Mutations in a minibinder against a Clostridium PF11155 domain protein

The surface that the binder covers on its target, a PF11155 domain protein from Clostridium, has two parts. One is a tyrosine-rich strand at the N terminus, whose backbone is available for pairing. The other is a helical face where aliphatic side chains lie among glutamines and a few charged residues. The binder is a minibinder of 90 residues. All structures and effects on binding described here are computed, and none has been measured.

Target sequence: MQYYYGEQNIYRALDEAEFWKNQEAEHTTVIILTTPGLEQEYVDKLHQFELEFRRLHSELVLLIESVTRSKFALTRDLKAGMISLIKECIQSSQMFVIFLQELLQNSSAVRNSQPSQTVINHIIRESQYFIGIDQLILS

Starting binder sequence: SVEVEYISVSESGTVTLDVDFDADELEEWAEDVQDRLIEFFEDEYGMEDIEPDLNVFVKFDDEDDSTTVAIVGQLTDSNGRSFFVNLVAQ

Backbone model:
């Protein structure tokens, strides 16, 4: 088991979400580039995930700017908006991890590519880290 | 007891583990949770040679002197079947 301690607050949850949505968007492209002959249905799904991650990342950036302009004086509405967006980000990563397991189990292209399997397993662990830290913070 | 959510490509559910959260024995408690999850997936889904990969996130709230833990990760068998698991305990 890997243990994670330290400062864990809503601002950290926001920072983690911004970082990982940007990374997850790039990860969709990395999977395509490392998997020659990846089935078109899976390529299309990865493009859908990329668009969703980039949308969420843009919303996070705007929210971080709003929090900064308020000098971290969180109103009830601003805090509710932060929590709502973070929950949406967690759900998107959960769906991504389930899809990546589908690739590992059911894609012939992935199953015939050891580099692709290695990359996808690494990406899964990173997305699980994000899910875990932000779920804990919102608890 | 602890309620664990689990999901795979084909299935989802919850399981209640008869183990009480113990912040003073956190590592021992987390290992017990892992062992009980292995037993559950062996018994309910016939999984063999399970390899767990679990992350433990620990939050201490000084204001109410509480400890909250999240466990997030997966259990994979020798055939490549995987279940994601997730729990929060206080």
């Amino acid at each position: 088991m890997q243990y994670y301690y330290g400062e864990q607050n809503i601002y950290r949850a926001l920072d983690e979400a911004e970082f990982w949505k940007n990374q997850e968007a790039e990860h969709t492209t990395v999977i395509i580039l490392t998997t020659p002959g990846l089935e078109q249905e899976y390529v299309d799904k990865l493009h859908q995930f990329e668009l969703e991650f980039r949308r969420l990342h843009s919303e996070l950036v705007l929210l971080i700017e709003s929090v900064t302009r308020s000098k971290f004086a969180l109103t009830r509405d601003l805090k509710a908006g932060m929590i709502s967006l973070i929950k949406e980000c967690i759900q998107s990563s959960q769906m991504f991890v389930i899809f990546l397991q589908e690739l590992l189990q059911n894609s012939s292209a992935v199953r015939n590519s050891q580099p692709s399997q290695t990359v996808i397993n690494h990406i899964i662990r990173e997305s699980q880290y994000f899910i875990g830290i932000d779920q804990l913070i919102l608890s | 007891s602890v309620e664990v959510e689990y999901i795979s490509v084909s299935e989802s559910g919850t399981v209640t583990l008869d183990v009480d959260f113990d912040a003073d024995e956190l590592e021992e408690w987390a290992e017990d949770v892992q062992d009980r999850l292995i037993e559950f997936f062996e018994d309910e889904y016939g999984m063999e040679d399970i390899e767990p990969d679990l992350n433990v996130f620990v939050k201490f709230d000084d204001e109410d002197d509480s400890t909250t833990v999240a466990i997030v990760g997966q259990l994979t068998d020798s055939n490549g079947r995987s279940f994601f698991v997730n729990l929060v305990a206080q």

In the starting model, strand 3 of the binder pairs with the target's N-terminal strand, the backbones of L54, V56 and V58 hydrogen bonding to target Q2 and Y4. Binder F57 bridges the two parts of the site, touching target Y4, Y129, G132, I133 and L136. Binder helix 1 lies against target M1 and Y3, while strands 1, 4 and 5 cover the helical face. Each trial mutates the best design so far, called the template, and is compared with it.

Trial 1 makes A30P, which comes out far behind the starting design in the prediction. A30, in binder helix 1, rests against target M1, and with proline there the complex cannot be modelled reliably. Proline lacks the amide hydrogen used in helical bonding and may shift the local backbone, but no dependable contacts are available to test that idea.

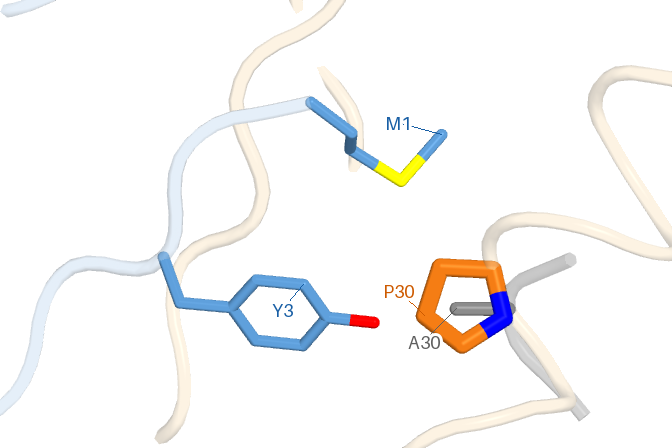
Binder mutation A30P near target M1 and Y3, with the old side chain in gray, the new one in orange and target residues in blue. Only one of the repeated predictions is pictured each time, with dashes for its possible hydrogen bonds; the text counts only contacts that most of the models share.

Trial 2, N86D, gives a predicted loss. On binder strand 5, asparagine only grazes target Q94 and Q135, whereas aspartate hydrogen bonds to both. Elsewhere, binder V9 trades target Q101 for I98 and binder F84 and V88 gain contacts, but K59 loses its hydrogen bond to the backbone of target S139. The cost of partly burying a charge may outweigh the new bonds.

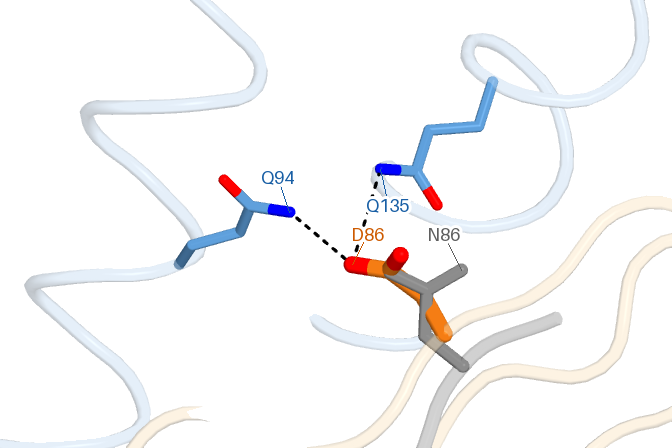
Binder mutation N86D with target Q94 and Q135.

In trial 3, E31Q scores about level with the template. The glutamate in binder helix 1 hardly reaches target M1, and the neutral glutamine settles against it. The closer contact brings no evident benefit, and the starting design remains the template.

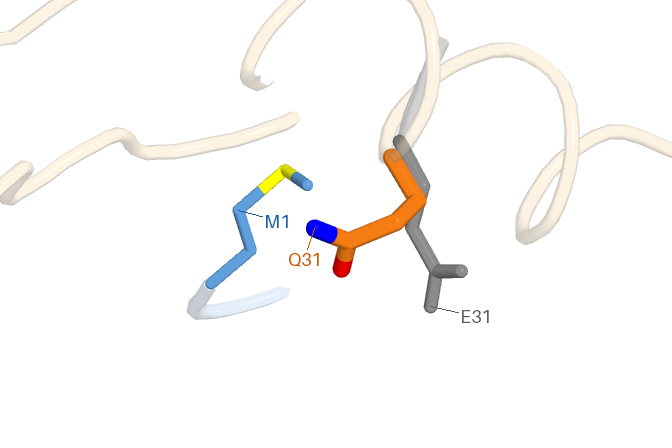
Binder mutation E31Q beside target M1.

Trial 4 combines E25N with F84Q and comes out ahead in the prediction. Binder position 25 lies in a loop and makes no lasting contact with the target in either form. F84, on strand 5, spreads across target V97, I98, Q101, I124 and Q128, of which glutamine keeps only V97. Reduced packing does not explain a gain, and neither mutation can be credited separately. Both are carried forward in the new template.

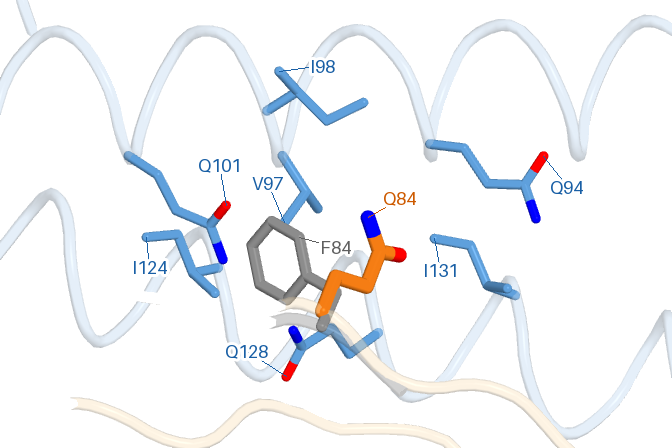
Binder mutation F84Q among target V97, I98, Q101, I124 and Q128.

With S82E, the design of trial 5 is expected to be a much weaker binder. Serine on binder strand 5 touches target Q101, and glutamate keeps that contact and adds a hydrogen bond. As with N86D, a bond to a target glutamine may be too little compensation for drawing a carboxylate out of water.

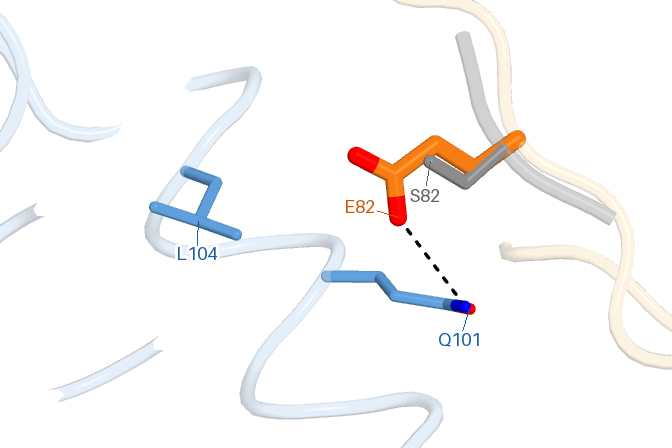
Binder mutation S82E with target Q101 and L104.

Trial 6 applies A30P to the current template, and the prediction is essentially unchanged. Proline keeps alanine's contact with target M1 and also reaches Y3. Binder E27 leaves that tyrosine, while the backbone of binder L26 gains a hydrogen bond to it. The helix can therefore accommodate proline in the model, and the loss in trial 1 seems to depend on the surrounding sequence. The mutation is not kept.

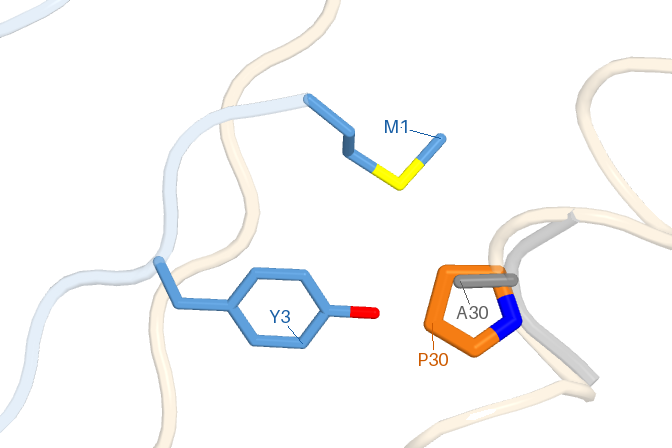
Binder mutation A30P alongside target M1 and Y3.

Trial 7 pairs A30P with V72F and scores far below the template. V72, on binder strand 4, lies against target I131 and G132, and A30 against M1, but the double mutant has no reliable placement. Since A30P alone is neutral on this template, suspicion falls on the phenylalanine or on the combination.

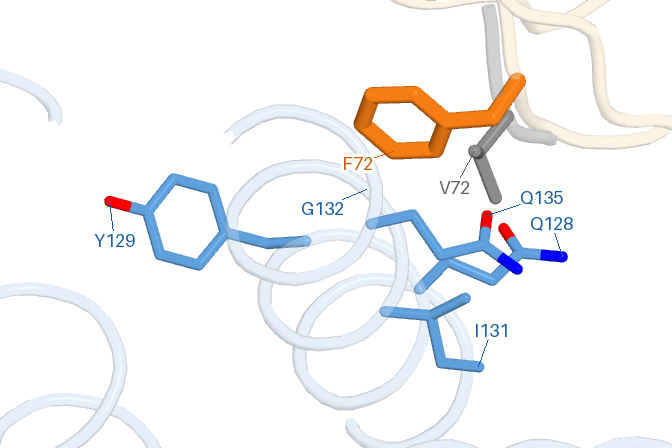
Binder mutation V72F near target Q128, Y129, I131, G132 and Q135.

Trial 8 makes V72F alone, for a large predicted loss. The ring keeps valine's contacts with target I131 and G132 and extends to Q135. However, binder K59 loses its hydrogen bonds to the backbone of target L136 and S139, and binder N86 loses its bond to Q135. Target G132 has no side chain and lets the sheet approach closely, so a bulky ring here plausibly disturbs the fit of neighbouring residues. This mutation alone could account for trial 7.

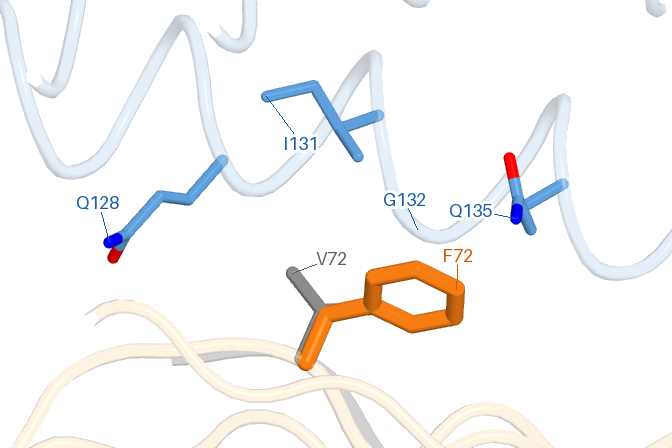
Binder mutation V72F with target Q128, I131, G132 and Q135.

In trial 9, V9N and V72F together come out far behind in the prediction. In the template, binder loop residue V9 touches target E102 and V72 meets I131 and G132, whereas the variant's position on the target is uncertain. V72F is already damaging by itself, so little can be learned about a polar residue at position 9.

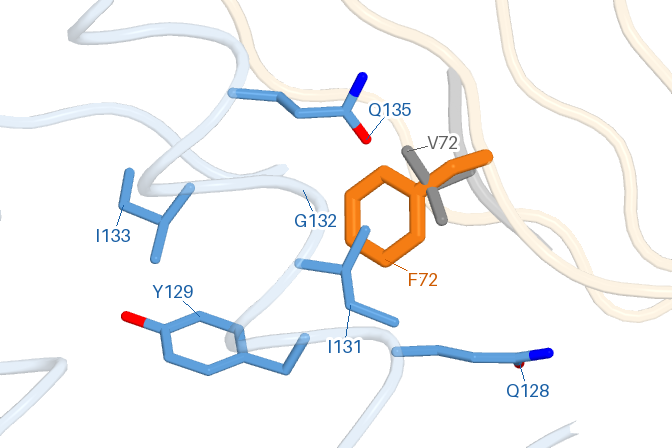
Binder mutation V72F, with the variant laid onto the earlier design's pose, near target Q128, I131, G132 and Q135.

Trial 10 introduces G73E, and the result is expected to be a far weaker binder. G73, on binder strand 4, only brushes target Q128, and no trustworthy complex emerges with glutamate. Glycine may be needed for its small size or backbone freedom, possibly within the binder's own fold.

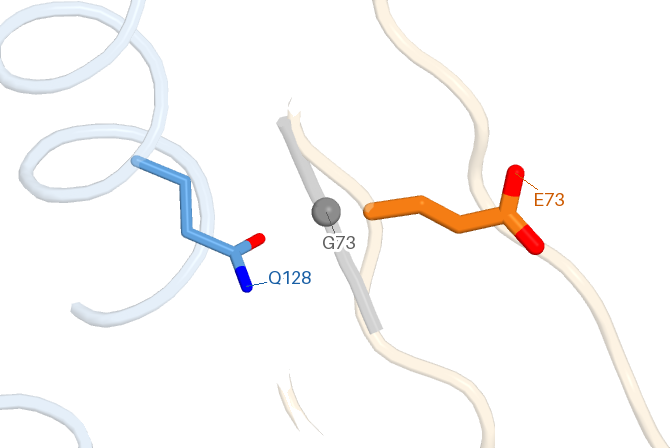
Binder mutation G73E beside target Q128.

Trial 11, combining V72F and R81N, scores far below the template. R81, on binder strand 5, has no persistent target contact to lose, and the variant cannot be placed with confidence. Crowding at target I131 and G132 by the phenylalanine would be explanation enough, leaving the effect of R81N unknown.

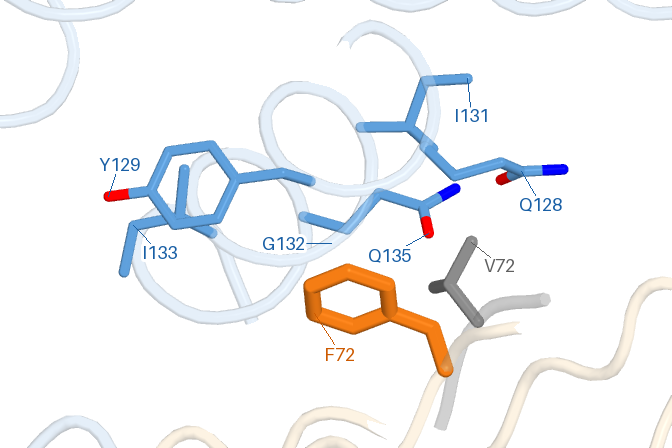
Binder mutation V72F among target Q128, Y129, I131, G132, I133 and Q135.

In trial 12, E27Y comes out behind in the prediction. Glutamate in binder helix 1 lies against target Y3, and tyrosine preserves this contact while adding a hydrogen bond to target Y5. These contacts do not explain the loss, although glutamate may better suit an exposed helical position.

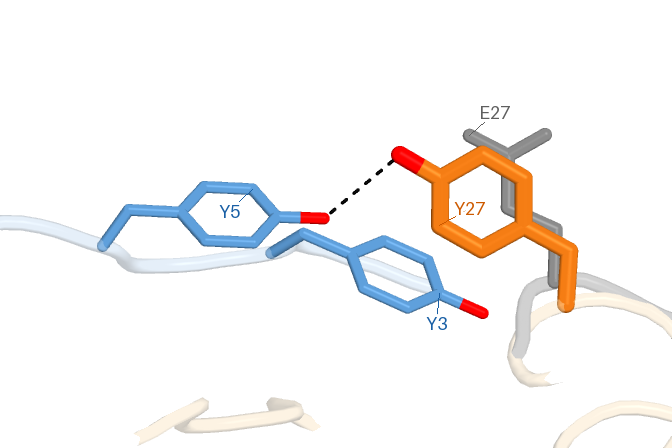
Binder mutation E27Y with target Y3 and Y5.

Trial 13 makes L26W and Q84R, and the predicted loss is large. In the template, L26 of helix 1 has no stable contact with the target and Q84 touches target V97. The variant yields no dependable binding geometry. Tryptophan could disturb the binder's own packing, or arginine could fit poorly beside the nonpolar V97 and I98, and the trial cannot separate these possibilities.

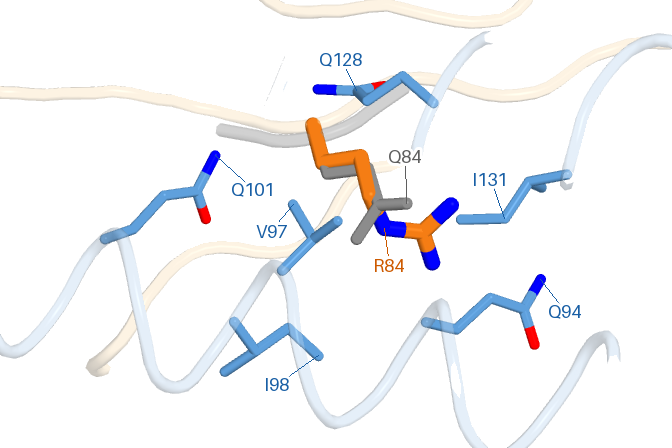
Binder mutation Q84R near target Q94, V97, I98, Q101, Q128 and I131.

N86T, in trial 14, brings neither a predicted gain nor a loss. In this template binder N86 hydrogen bonds to target Q135, whereas threonine merely skims Q94. Either that bond contributes little or threonine's preference for strands offsets its removal. The template keeps asparagine.

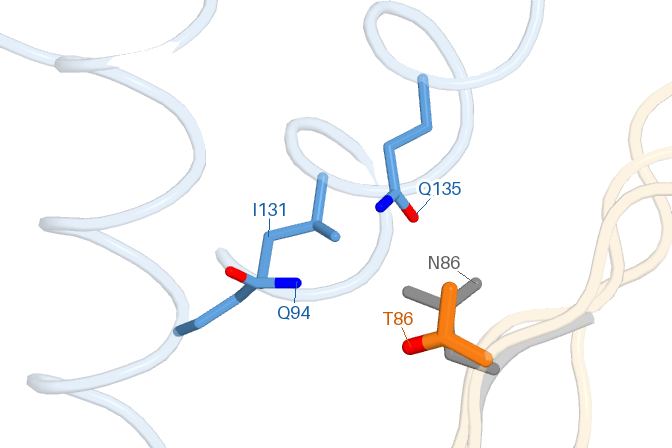
Binder mutation N86T with target Q94, I131 and Q135.

Trial 15 makes Q74R, which scores far above the template. Glutamine on binder strand 4 hydrogen bonds to target Q101 and Q128. The longer arginine instead bonds to target N121 and lies along I124. In addition, the backbone of binder G73 now bonds to target Q128, and binder V9 reaches Q105. Arginine's aliphatic stem and polar tip appear to suit this mixed patch, enough to outweigh the nearby positive charge of target R125. Q74R joins E25N and F84Q in the template.

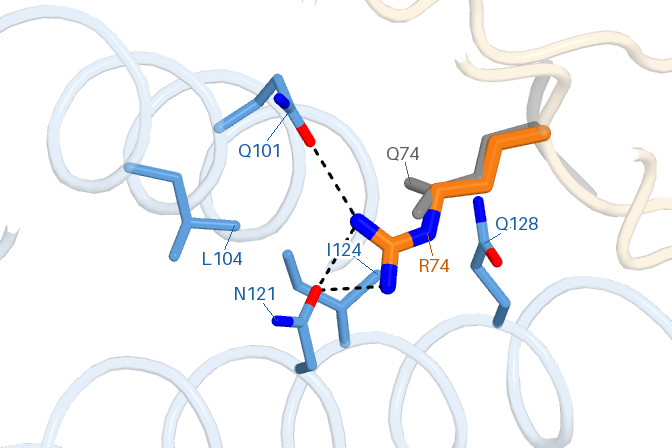
Binder mutation Q74R among target Q101, L104, N121, I124 and Q128.

Trial 16 places V72F in this new template and gives a large predicted loss. Phenylalanine touches target Q128, I131 and G132, just as valine does. Around it, binder K59 loses its hydrogen bond to the backbone of target L136, G73 loses its bond to target Q128, and Q84 leaves target V97. As in trial 8, the ring seems to be accommodated at the expense of contacts across the sheet.

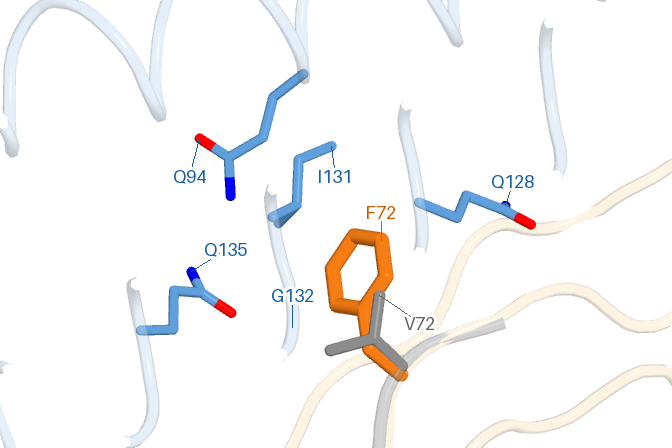
Binder mutation V72F near target Q94, Q128, I131, G132 and Q135.

In trial 17, the design with I7T and V72F is expected to be a much weaker binder. I7, on binder strand 1, makes a hydrophobic contact with target I98, and V72 covers Q128, I131 and G132, but the variant has no convincing bound arrangement. Threonine would offer I98 less nonpolar surface, though any such effect is masked by V72F.

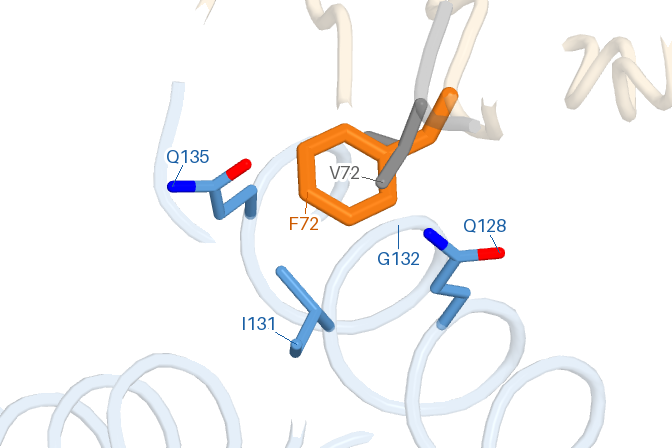
Binder mutation V72F beside target Q128, I131, G132 and Q135.

The best design overall is that of trial 15, carrying E25N, Q74R and F84Q. It comes out far ahead of the starting design in the prediction, and its interface is modelled with confidence.

Final binder sequence: SVEVEYISVSESGTVTLDVDFDADNLEEWAEDVQDRLIEFFEDEYGMEDIEPDLNVFVKFDDEDDSTTVAIVGRLTDSNGRSFQVNLVAQ

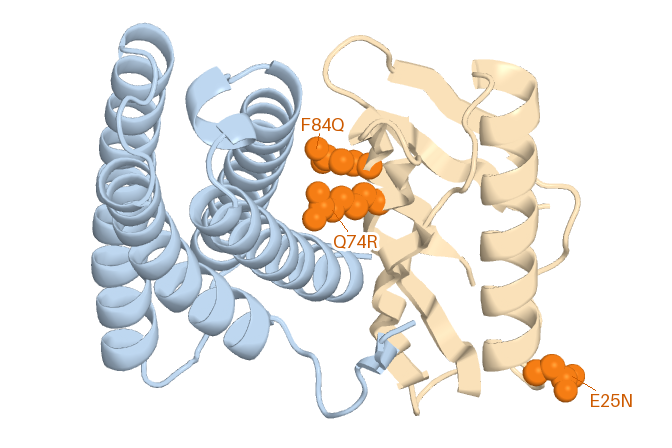
The whole final complex, with the target in pale blue, the binder in pale orange and the side chains that differ from the start as orange spheres.

The predictions favor a binder that pairs with the target's N-terminal strand and lays a sheet closely over its helical face. Binder L54, V56 and V58 supply the backbone pairing, the aromatic F57 bridges target Y4 and the helix around G132, and K59, T68 and A70 surround target L136. None of these positions is mutated, so their importance is inferred from the models. The same caution applies to the aliphatic I7 and V9, which are changed only alongside V72F.

Among the positions tested, the clearest preferences lie on binder strand 4: a compact valine at 72 opposite target I131 and G132, glycine rather than glutamate at 73, and a long arginine at 74 reaching target N121 and I124. Glutamine at binder position 84 is favored together with asparagine at 25, and position 86 accepts neutral asparagine or threonine. The predictions disfavor phenylalanine at 72, acidic side chains at 82 and 86 facing the target's glutamines, and tyrosine at 27, while proline at 30 is neutral at best. Several of these disfavored residues add hydrogen bonds, so on this surface a new bond should be weighed against the charge it may bury and the neighbouring contacts it may displace.